Client: An arginine on a strand, with more basic residues in the loops nearby, marks this site on the phage head-tail joining protein from Hyphomicrobiales.

The target sequence is: MRAGKLRDTVIFRRNTPVPDGRGGAEDKWGDLFETCCELQMSKGRERVAAGTISAPASGVLHVRYCSQAASLSEKDIAVIDSEIYNIRSIIDPDRRKRRLELVVERGVAV

The starting minibinder, 77 residues long, is: GPRSPSIIAQARETAQNFEALAREVERRRFSARSRALIRRGRRLARRYYNQMQDAAYNEESFETYDRLFDVIDRLRA

In silico complex, binder last:
Amino acid sequence: MRAGKLRDTVIFRRNTPVPDGRGGAEDKWGDLFETCCELQMSKGRERVAAGTISAPASGVLHVRYCSQAASLSEKDIAVIDSEIYNIRSIIDPDRRKRRLELVVERGVAV
Amino acid sequence: GPRSPSIIAQARETAQNFEALAREVERRRFSARSRALIRRGRRLARRYYNQMQDAAYNEESFETYDRLFDVIDRLRA
Repeated sequence: MRAGKLRDTVIFRRNTPVPDGRGGAEDKWGDLFETCCELQMSKGRERVAAGTISAPASGVLHVRYCSQAASLSEKDIAVIDSEIYNIRSIIDPDRRKRRLELVVERGVAV
Repeated sequence: GPRSPSIIAQARETAQNFEALAREVERRRFSARSRALIRRGRRLARRYYNQMQDAAYNEESFETYDRLFDVIDRLRA
């Protein structure tokens, strides 16, 4: 296969905190939906190696537009091959409801 | 990977949205070129649905999806 793009499936998850009985809340992550995706991480191997310390790797996650994907927010997370990605932005790049581009980061606590 | 009901439902939604566009364009009584585009779009939407039924999460299905949206763009122009 050609290098540079990972074609896979992604599961999106959402936190719906529940009251803990003390005036606070407890995290409750659940699955939203699964869809086809194409993930292109930045040149993180060279950047991470140059940094000598662990830093979040960033990339662009493409998904096809559907009603479920249109409901996503930056508070949601993406799971691909059991790896968790934080969502930093979500755009419809041509405003034609064809696809969404998500800027994602790996290696940061959720 | 395995078949996904979520992904199959998304492919169905895409096909339904195309049919709605096709019906709108047909109501306006248009050229032979537009009719050919509608036939092509219907074939692409069916092919994409079948690819998702078969869990074909690969370059071929990504291309089918892109070609369908090229037809959609031309019908909307």

How do they meet?

Consultant: Every structure and binding effect here is computed, not measured. That arginine is target R64, contacted by binder Y48 from helix 2 and by F62 and Y65 from helix 3. Helix 3 also reaches the target loop carrying R96 and R98, while helix 1 lies against target E34 to C36, C66 and S67.

Client: Is binding tighter or looser after I to S at position 7 and Q to F at position 10?

Consultant: Much looser, by prediction. In helix 1, I7 rests against target E34, T35 and C36, while Q10 hydrogen-bonds to target T35 and the E34 backbone. Serine offers less nonpolar surface and phenylalanine cannot make those bonds, which may be why this candidate has no reliable placement. The starting design remains the parent, the one each edit builds on.

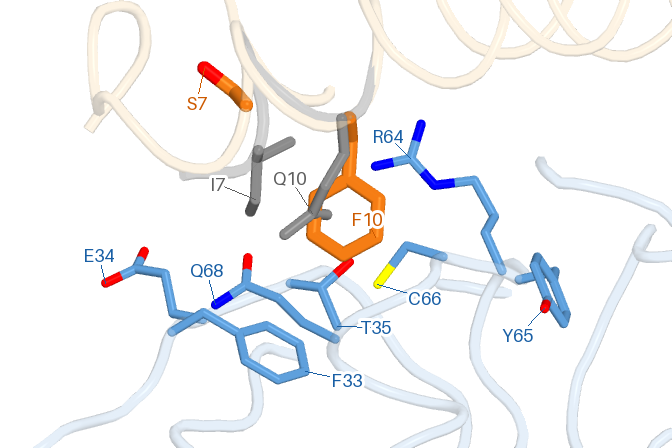
Q to F at position 10 and I to S at position 7 near target E34, T35 and C66, with old side chains gray, new ones orange and target residues blue. These views use one predicted model apiece and draw its polar contacts as dashes; only those that persist from model to model count as bonds in the text.

Client: Would E to D at position 13 with R to Q at position 76 mature affinity?

Consultant: No, the pair erodes predicted affinity. E13 in helix 1 touches target C66 and hydrogen-bonds to S67, and the shorter aspartate apparently cannot reach them. Q76 in helix 3 gives up a glancing contact with target R96. Binder Q10 also loses its hydrogen bonds, and D73 its salt bridge to target R98.

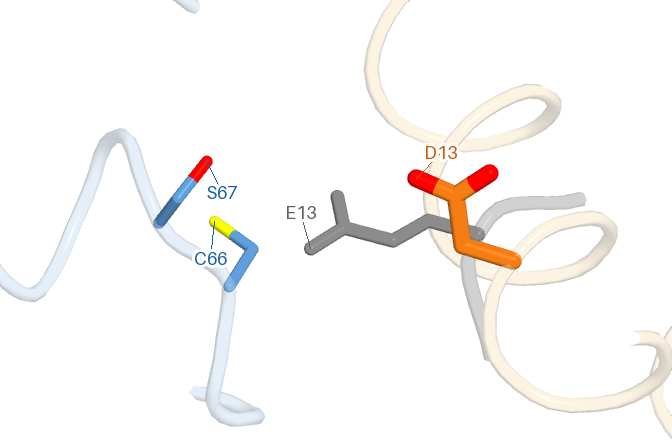
E to D at position 13, beside target C66 and S67.

Client: Are Y to E at position 65 and F to Y at position 69 favourable for binding?

Consultant: No, they are predicted to be unfavourable. Binder Y65 lies against target R64 and R98 and hydrogen-bonds to the R98 backbone, while F69 also leans on R98. The candidate's position is uncertain, but an acid may be a poor substitute for a ring that offers arginine a flat surface.

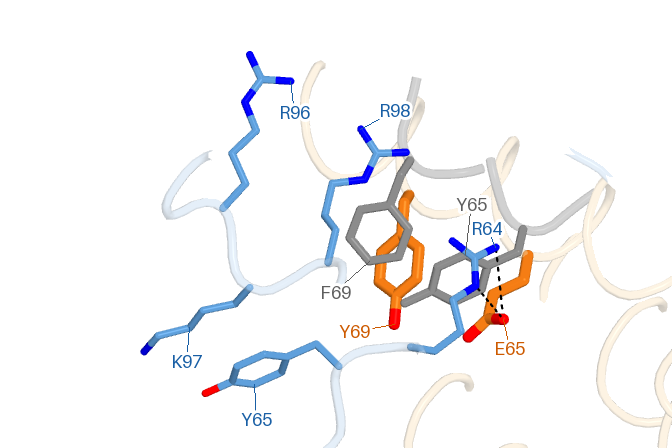
Y to E at position 65 and F to Y at position 69, near target R64 and R96 to R98.

Client: Is the binder improved by E to K at position 13 and Y to F at position 65?

Consultant: It appears not; modelled binding worsens sharply, and no dependable pose emerges. Lysine reverses the charge facing target S67, and phenylalanine lacks the hydroxyl for bonding to the target R98 backbone. Either could be responsible.

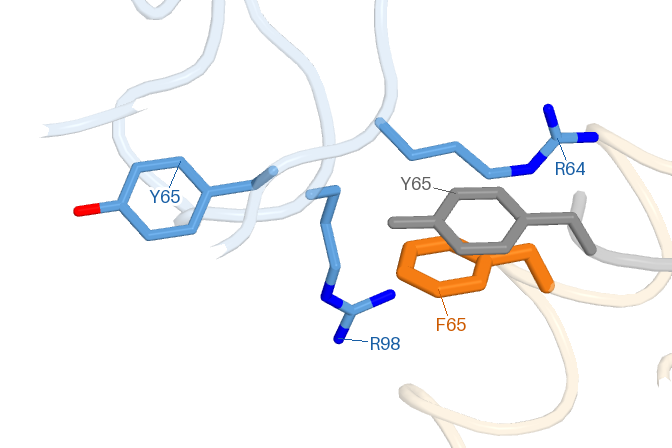
Y to F at position 65, with target R64, Y65 and R98.

Client: Tighter or looser after Q to Y at position 10 and F to Q at position 69?

Consultant: Far looser in the prediction, with the docking unresolved. Tyrosine may be too bulky to reproduce glutamine's bonds to the target strand, and Q69 removes the ring that lies against target R98.

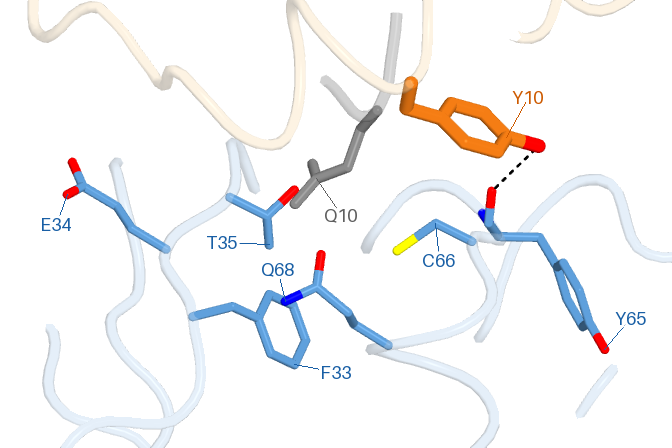
Q to Y at position 10, near target E34, T35 and C66.

Client: Would E to D at position 59 with Y to K at position 65 count as affinity-maturing?

Consultant: No, computed affinity falls steeply. E59, early in helix 3, only grazes target M1 and R7 in the parent. Lysine at 65 puts a positive charge where a ring meets target R64 and R98, so repulsion is plausible, though the new contacts cannot be trusted.

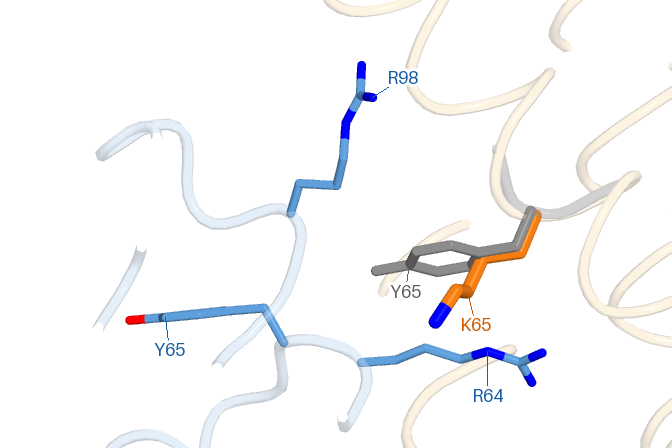
Y to K at position 65, overlaid on the parent's pose beside target R64 and R98.

Client: Do A to N at position 55 and V to I at position 71 favour binding?

Consultant: They are predicted to be neutral. Neither loop position 55 nor helix 3 position 71 keeps a contact with the target, before or after. Elsewhere, binder F62 gains packing against target L6, while binder I7 and Y57 lose some of theirs. The parent stays.

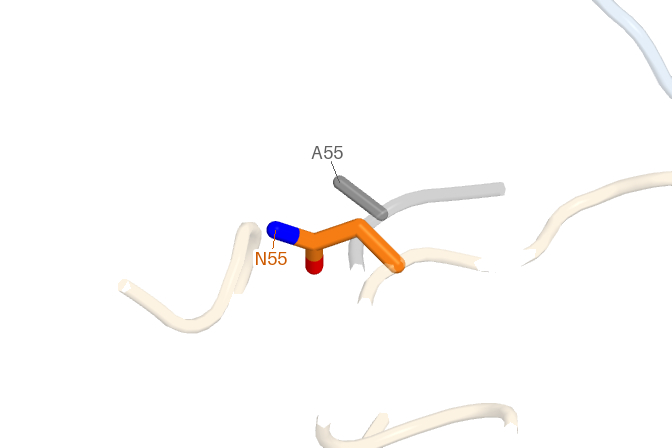
A to N at position 55, with no target residue close enough to draw.

Client: Does the binder improve with Y to F at position 48 and F to W at position 62?

Consultant: It appears not; predicted binding is far worse. F48 lacks the hydroxyl that bonds to target R64, and tryptophan may crowd the space F62 occupies among target R7, C37, E38 and R64. No convincing arrangement emerges, and the effects cannot be separated.

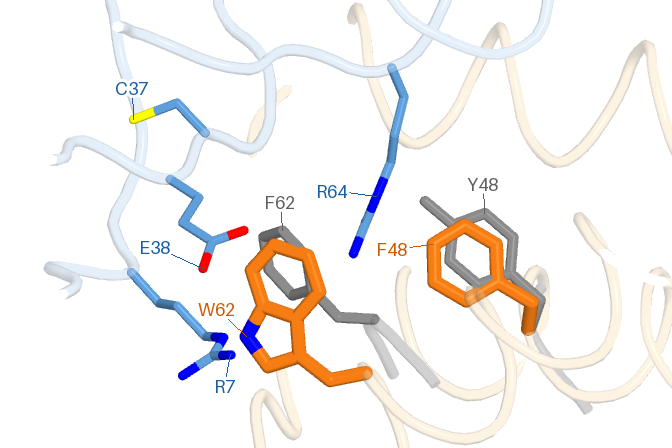
F to W at position 62 and Y to F at position 48, overlaid on the parent's pose near target R7, E38 and R64.

Client: Tighter or looser after E to L at position 13 and F to G at position 69?

Consultant: Much looser, as modelled, and without a settled pose. Leucine cannot hydrogen-bond to target S67 as glutamate does. Glycine leaves no side chain to meet target R98 and may also destabilise helix 3.

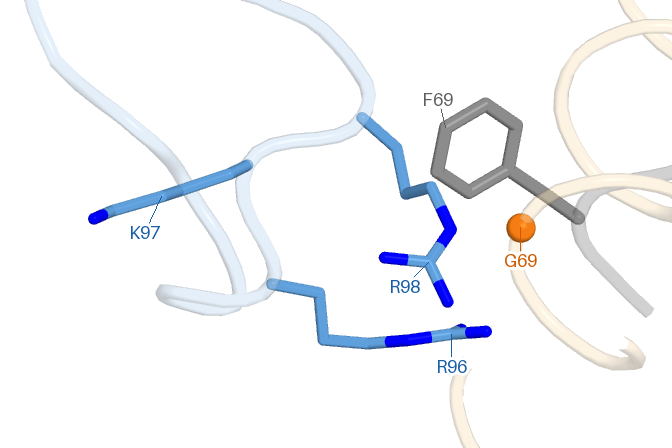
F to G at position 69, beside target R96, K97 and R98.

Client: Would D to N at both positions 70 and 73 mature affinity?

Consultant: No, predicted affinity stays flat. In helix 3, D70 forms a salt bridge with target R98, and D73 with R96 and R98. N70 makes no lasting contact and N73 only brushes target R96, which binder F69 now leans on. These bridges seem dispensable, perhaps because water competes for them or the new packing compensates. The parent is kept.

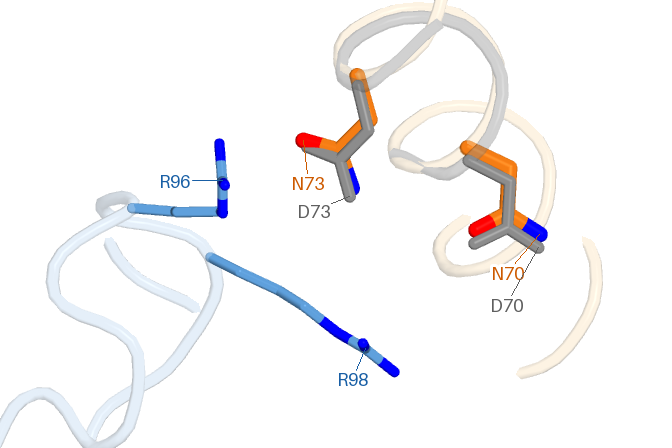
D to N at positions 70 and 73, near target R96 and R98.

Client: Are E to Q at position 59 and Y to W at position 65 favourable?

Consultant: Neither favourable nor harmful, by prediction. W65 retains the packing against target R64 and the bond to the R98 backbone, suggesting that another ring with a hydrogen-bond donor can serve. Q59 gains a hydrogen bond to target R7. Other contacts come and go, with binder E13 losing its bond to the target S67 backbone, and the edits are not carried forward.

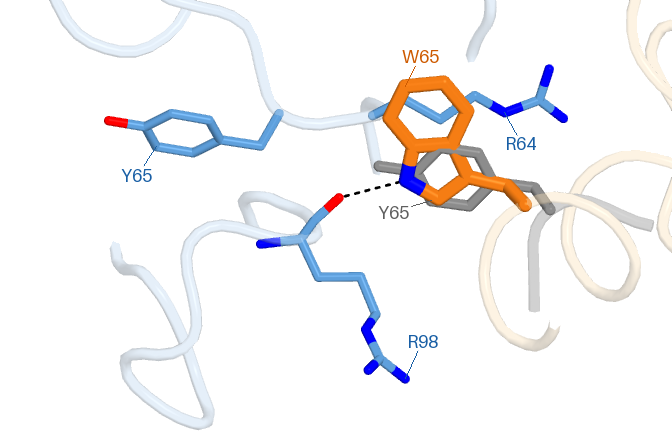
Y to W at position 65, with target R64 and R98.

Client: Is the binder improved by E to T at position 13 and F to D at position 69?

Consultant: It appears not; computed binding drops heavily, leaving the placement in doubt. Threonine is probably too short to reach target S67, and aspartate, although opposite in charge to target R98, lacks phenylalanine's broad face.

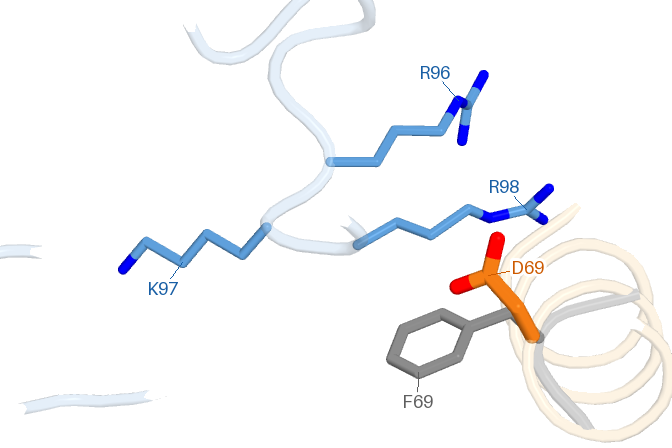
F to D at position 69, overlaid on the parent's pose near target R96 to R98.

Client: Tighter or looser after Y to W at position 65 and F to D at position 69?

Consultant: Far looser is the prediction, with no credible docking. Since W65 is tolerated alongside Q59, suspicion falls on losing the F69 ring against target R98, although the backgrounds differ.

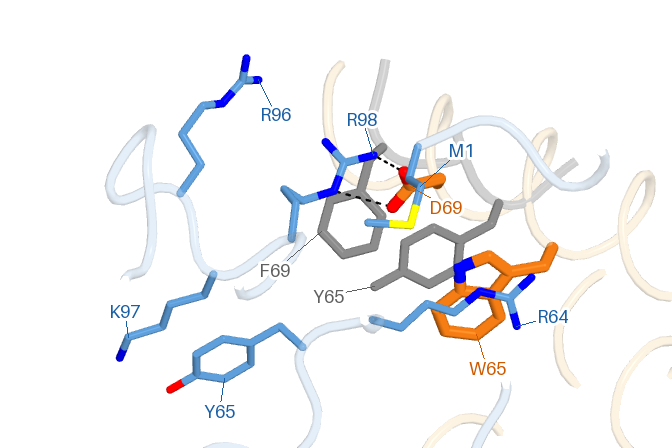
Y to W at position 65 and F to D at position 69, near target R64 and R96 to R98.

Client: Would A to N at position 55 with F to Q at position 62 be affinity-maturing?

Consultant: Yes, predicted affinity rises greatly, and this candidate becomes the parent. Q62 exchanges the ring's packing against target R7, C37, E38 and R64 for a hydrogen bond to R64, while N55 stays off the target. Binder S61 also bonds to R64 and F69 reaches target K97, though binder I7 and Y57 shed some packing and D70 loses its salt bridge. An amide may suit this charged patch better than a ring. N55 shows no benefit alongside I71, which hints at Q62, but neither edit appears alone.

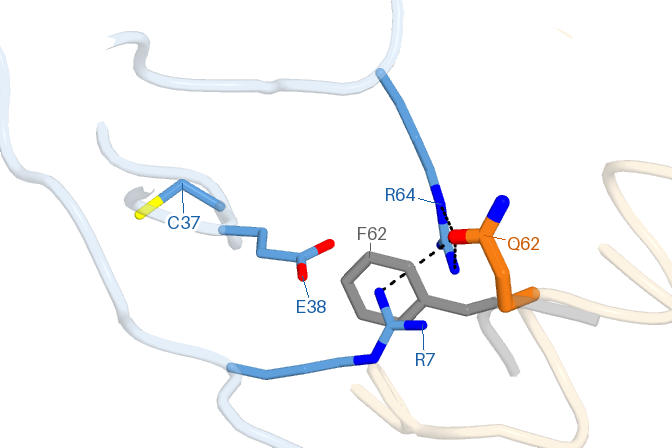
F to Q at position 62, among target R7, C37, E38 and R64.

Client: On this parent, are E to L at position 13 and R to D at position 76 favourable?

Consultant: No, strongly unfavourable in the model, with the binder's position unclear. Leucine again forfeits the bonds to target S67. R76 hydrogen-bonds to the target R96 backbone in this parent, and aspartate has neither its reach nor its donor groups.

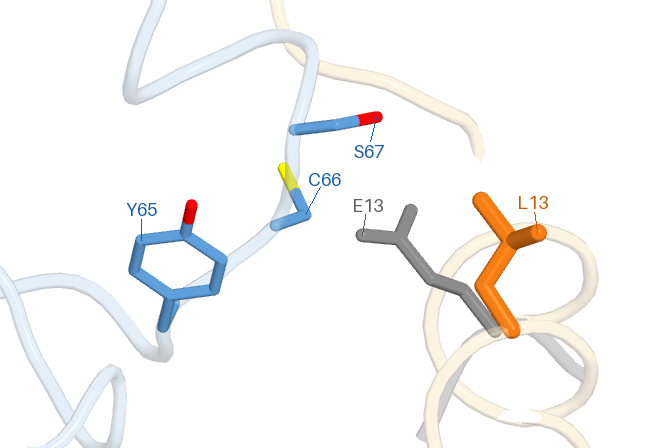
E to L at position 13, overlaid on the parent's pose beside target C66 and S67.

Client: Is the binder improved by E to D at position 59 and S to A at position 61?

Consultant: It appears so; predicted binding is better, making this the new parent. Where E59 has no stable contact, D59 forms salt bridges with target K5 and R7. A61 gives up serine's bond to target R64, while M52 in binder helix 2 now lies against that arginine. The shorter acid may sit better by the basic loop, and alanine may steady helix 3, but the gain belongs to the pair. D59 also appears in the much poorer candidate with K65, so it is no guarantee.

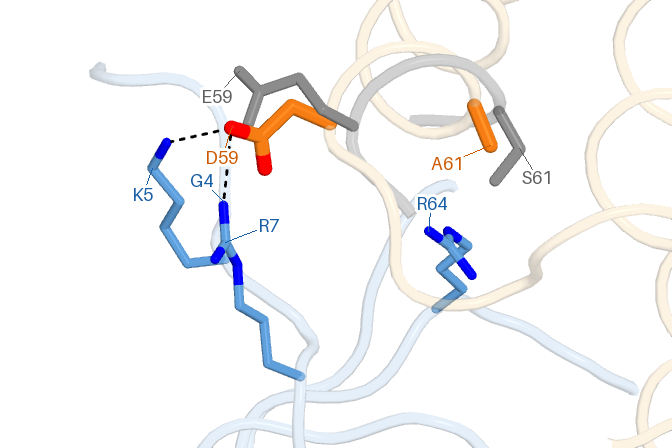
E to D at position 59 and S to A at position 61, near target K5, R7 and R64.

Client: Tighter or looser after S to D at position 6 and F to R at position 69?

Consultant: Much looser, as computed, with no trustworthy pose. S6 in helix 1 sits against target F33 and E34, and F69 against target K97 and R98. Each edit puts a charge beside a like charge, so either could repel.

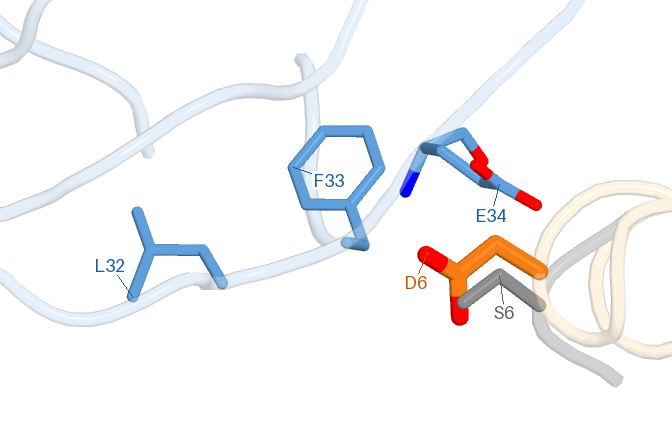
S to D at position 6, overlaid on the parent's pose near target F33 and E34.

Client: Would I to T at position 7 with Y to T at position 65 mature affinity?

Consultant: No, expected affinity erodes severely. The parent's I7 covers target T35 and C36, and its Y65 spans target R64 and R98. Threonine is smaller than either and probably fills neither space, although the candidate's contacts are unresolved.

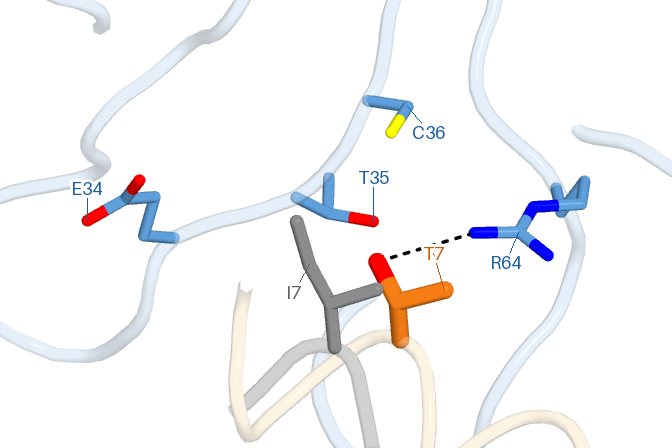
I to T at position 7, near target E34, T35 and C36.

Client: Which design is best overall?

Consultant: The one combining A to N at position 55, E to D at position 59, S to A at position 61 and F to Q at position 62. It is predicted to bind far better than the start, through a confidently modelled interface.

Its sequence is: GPRSPSIIAQARETAQNFEALAREVERRRFSARSRALIRRGRRLARRYYNQMQDNAYNDEAQETYDRLFDVIDRLRA

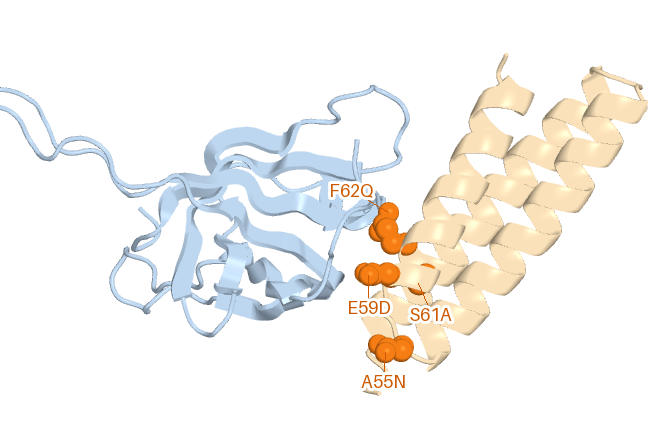
The final complex, with the target pale blue, the binder pale orange and side chains that differ from the start as orange spheres.

Client: What does this target want from a binder?

Consultant: The edits come in pairs, so preferences at single positions are inferences. In helix 1, the predictions favour a small neutral S6, a nonpolar I7 against the target strand, and Q10 and E13, polar and long enough to bond to target E34, T35 and S67. Around target R64, they favour hydrogen-bonding partners, Y48 and Q62. Early in helix 3, they favour D59 facing target K5 and R7, together with A61. Further along, they favour rings against the target's basic side chains: tyrosine or possibly tryptophan at 65, and phenylalanine at 69.

The acids at binder positions 70 and 73 look optional. The predictions argue against rings at 10, shorter, nonpolar or positive residues at 13, extra bulk at 62, an acid at 6, and small or charged replacements at 65 and 69, even where an acid seems a natural match for the target's arginines.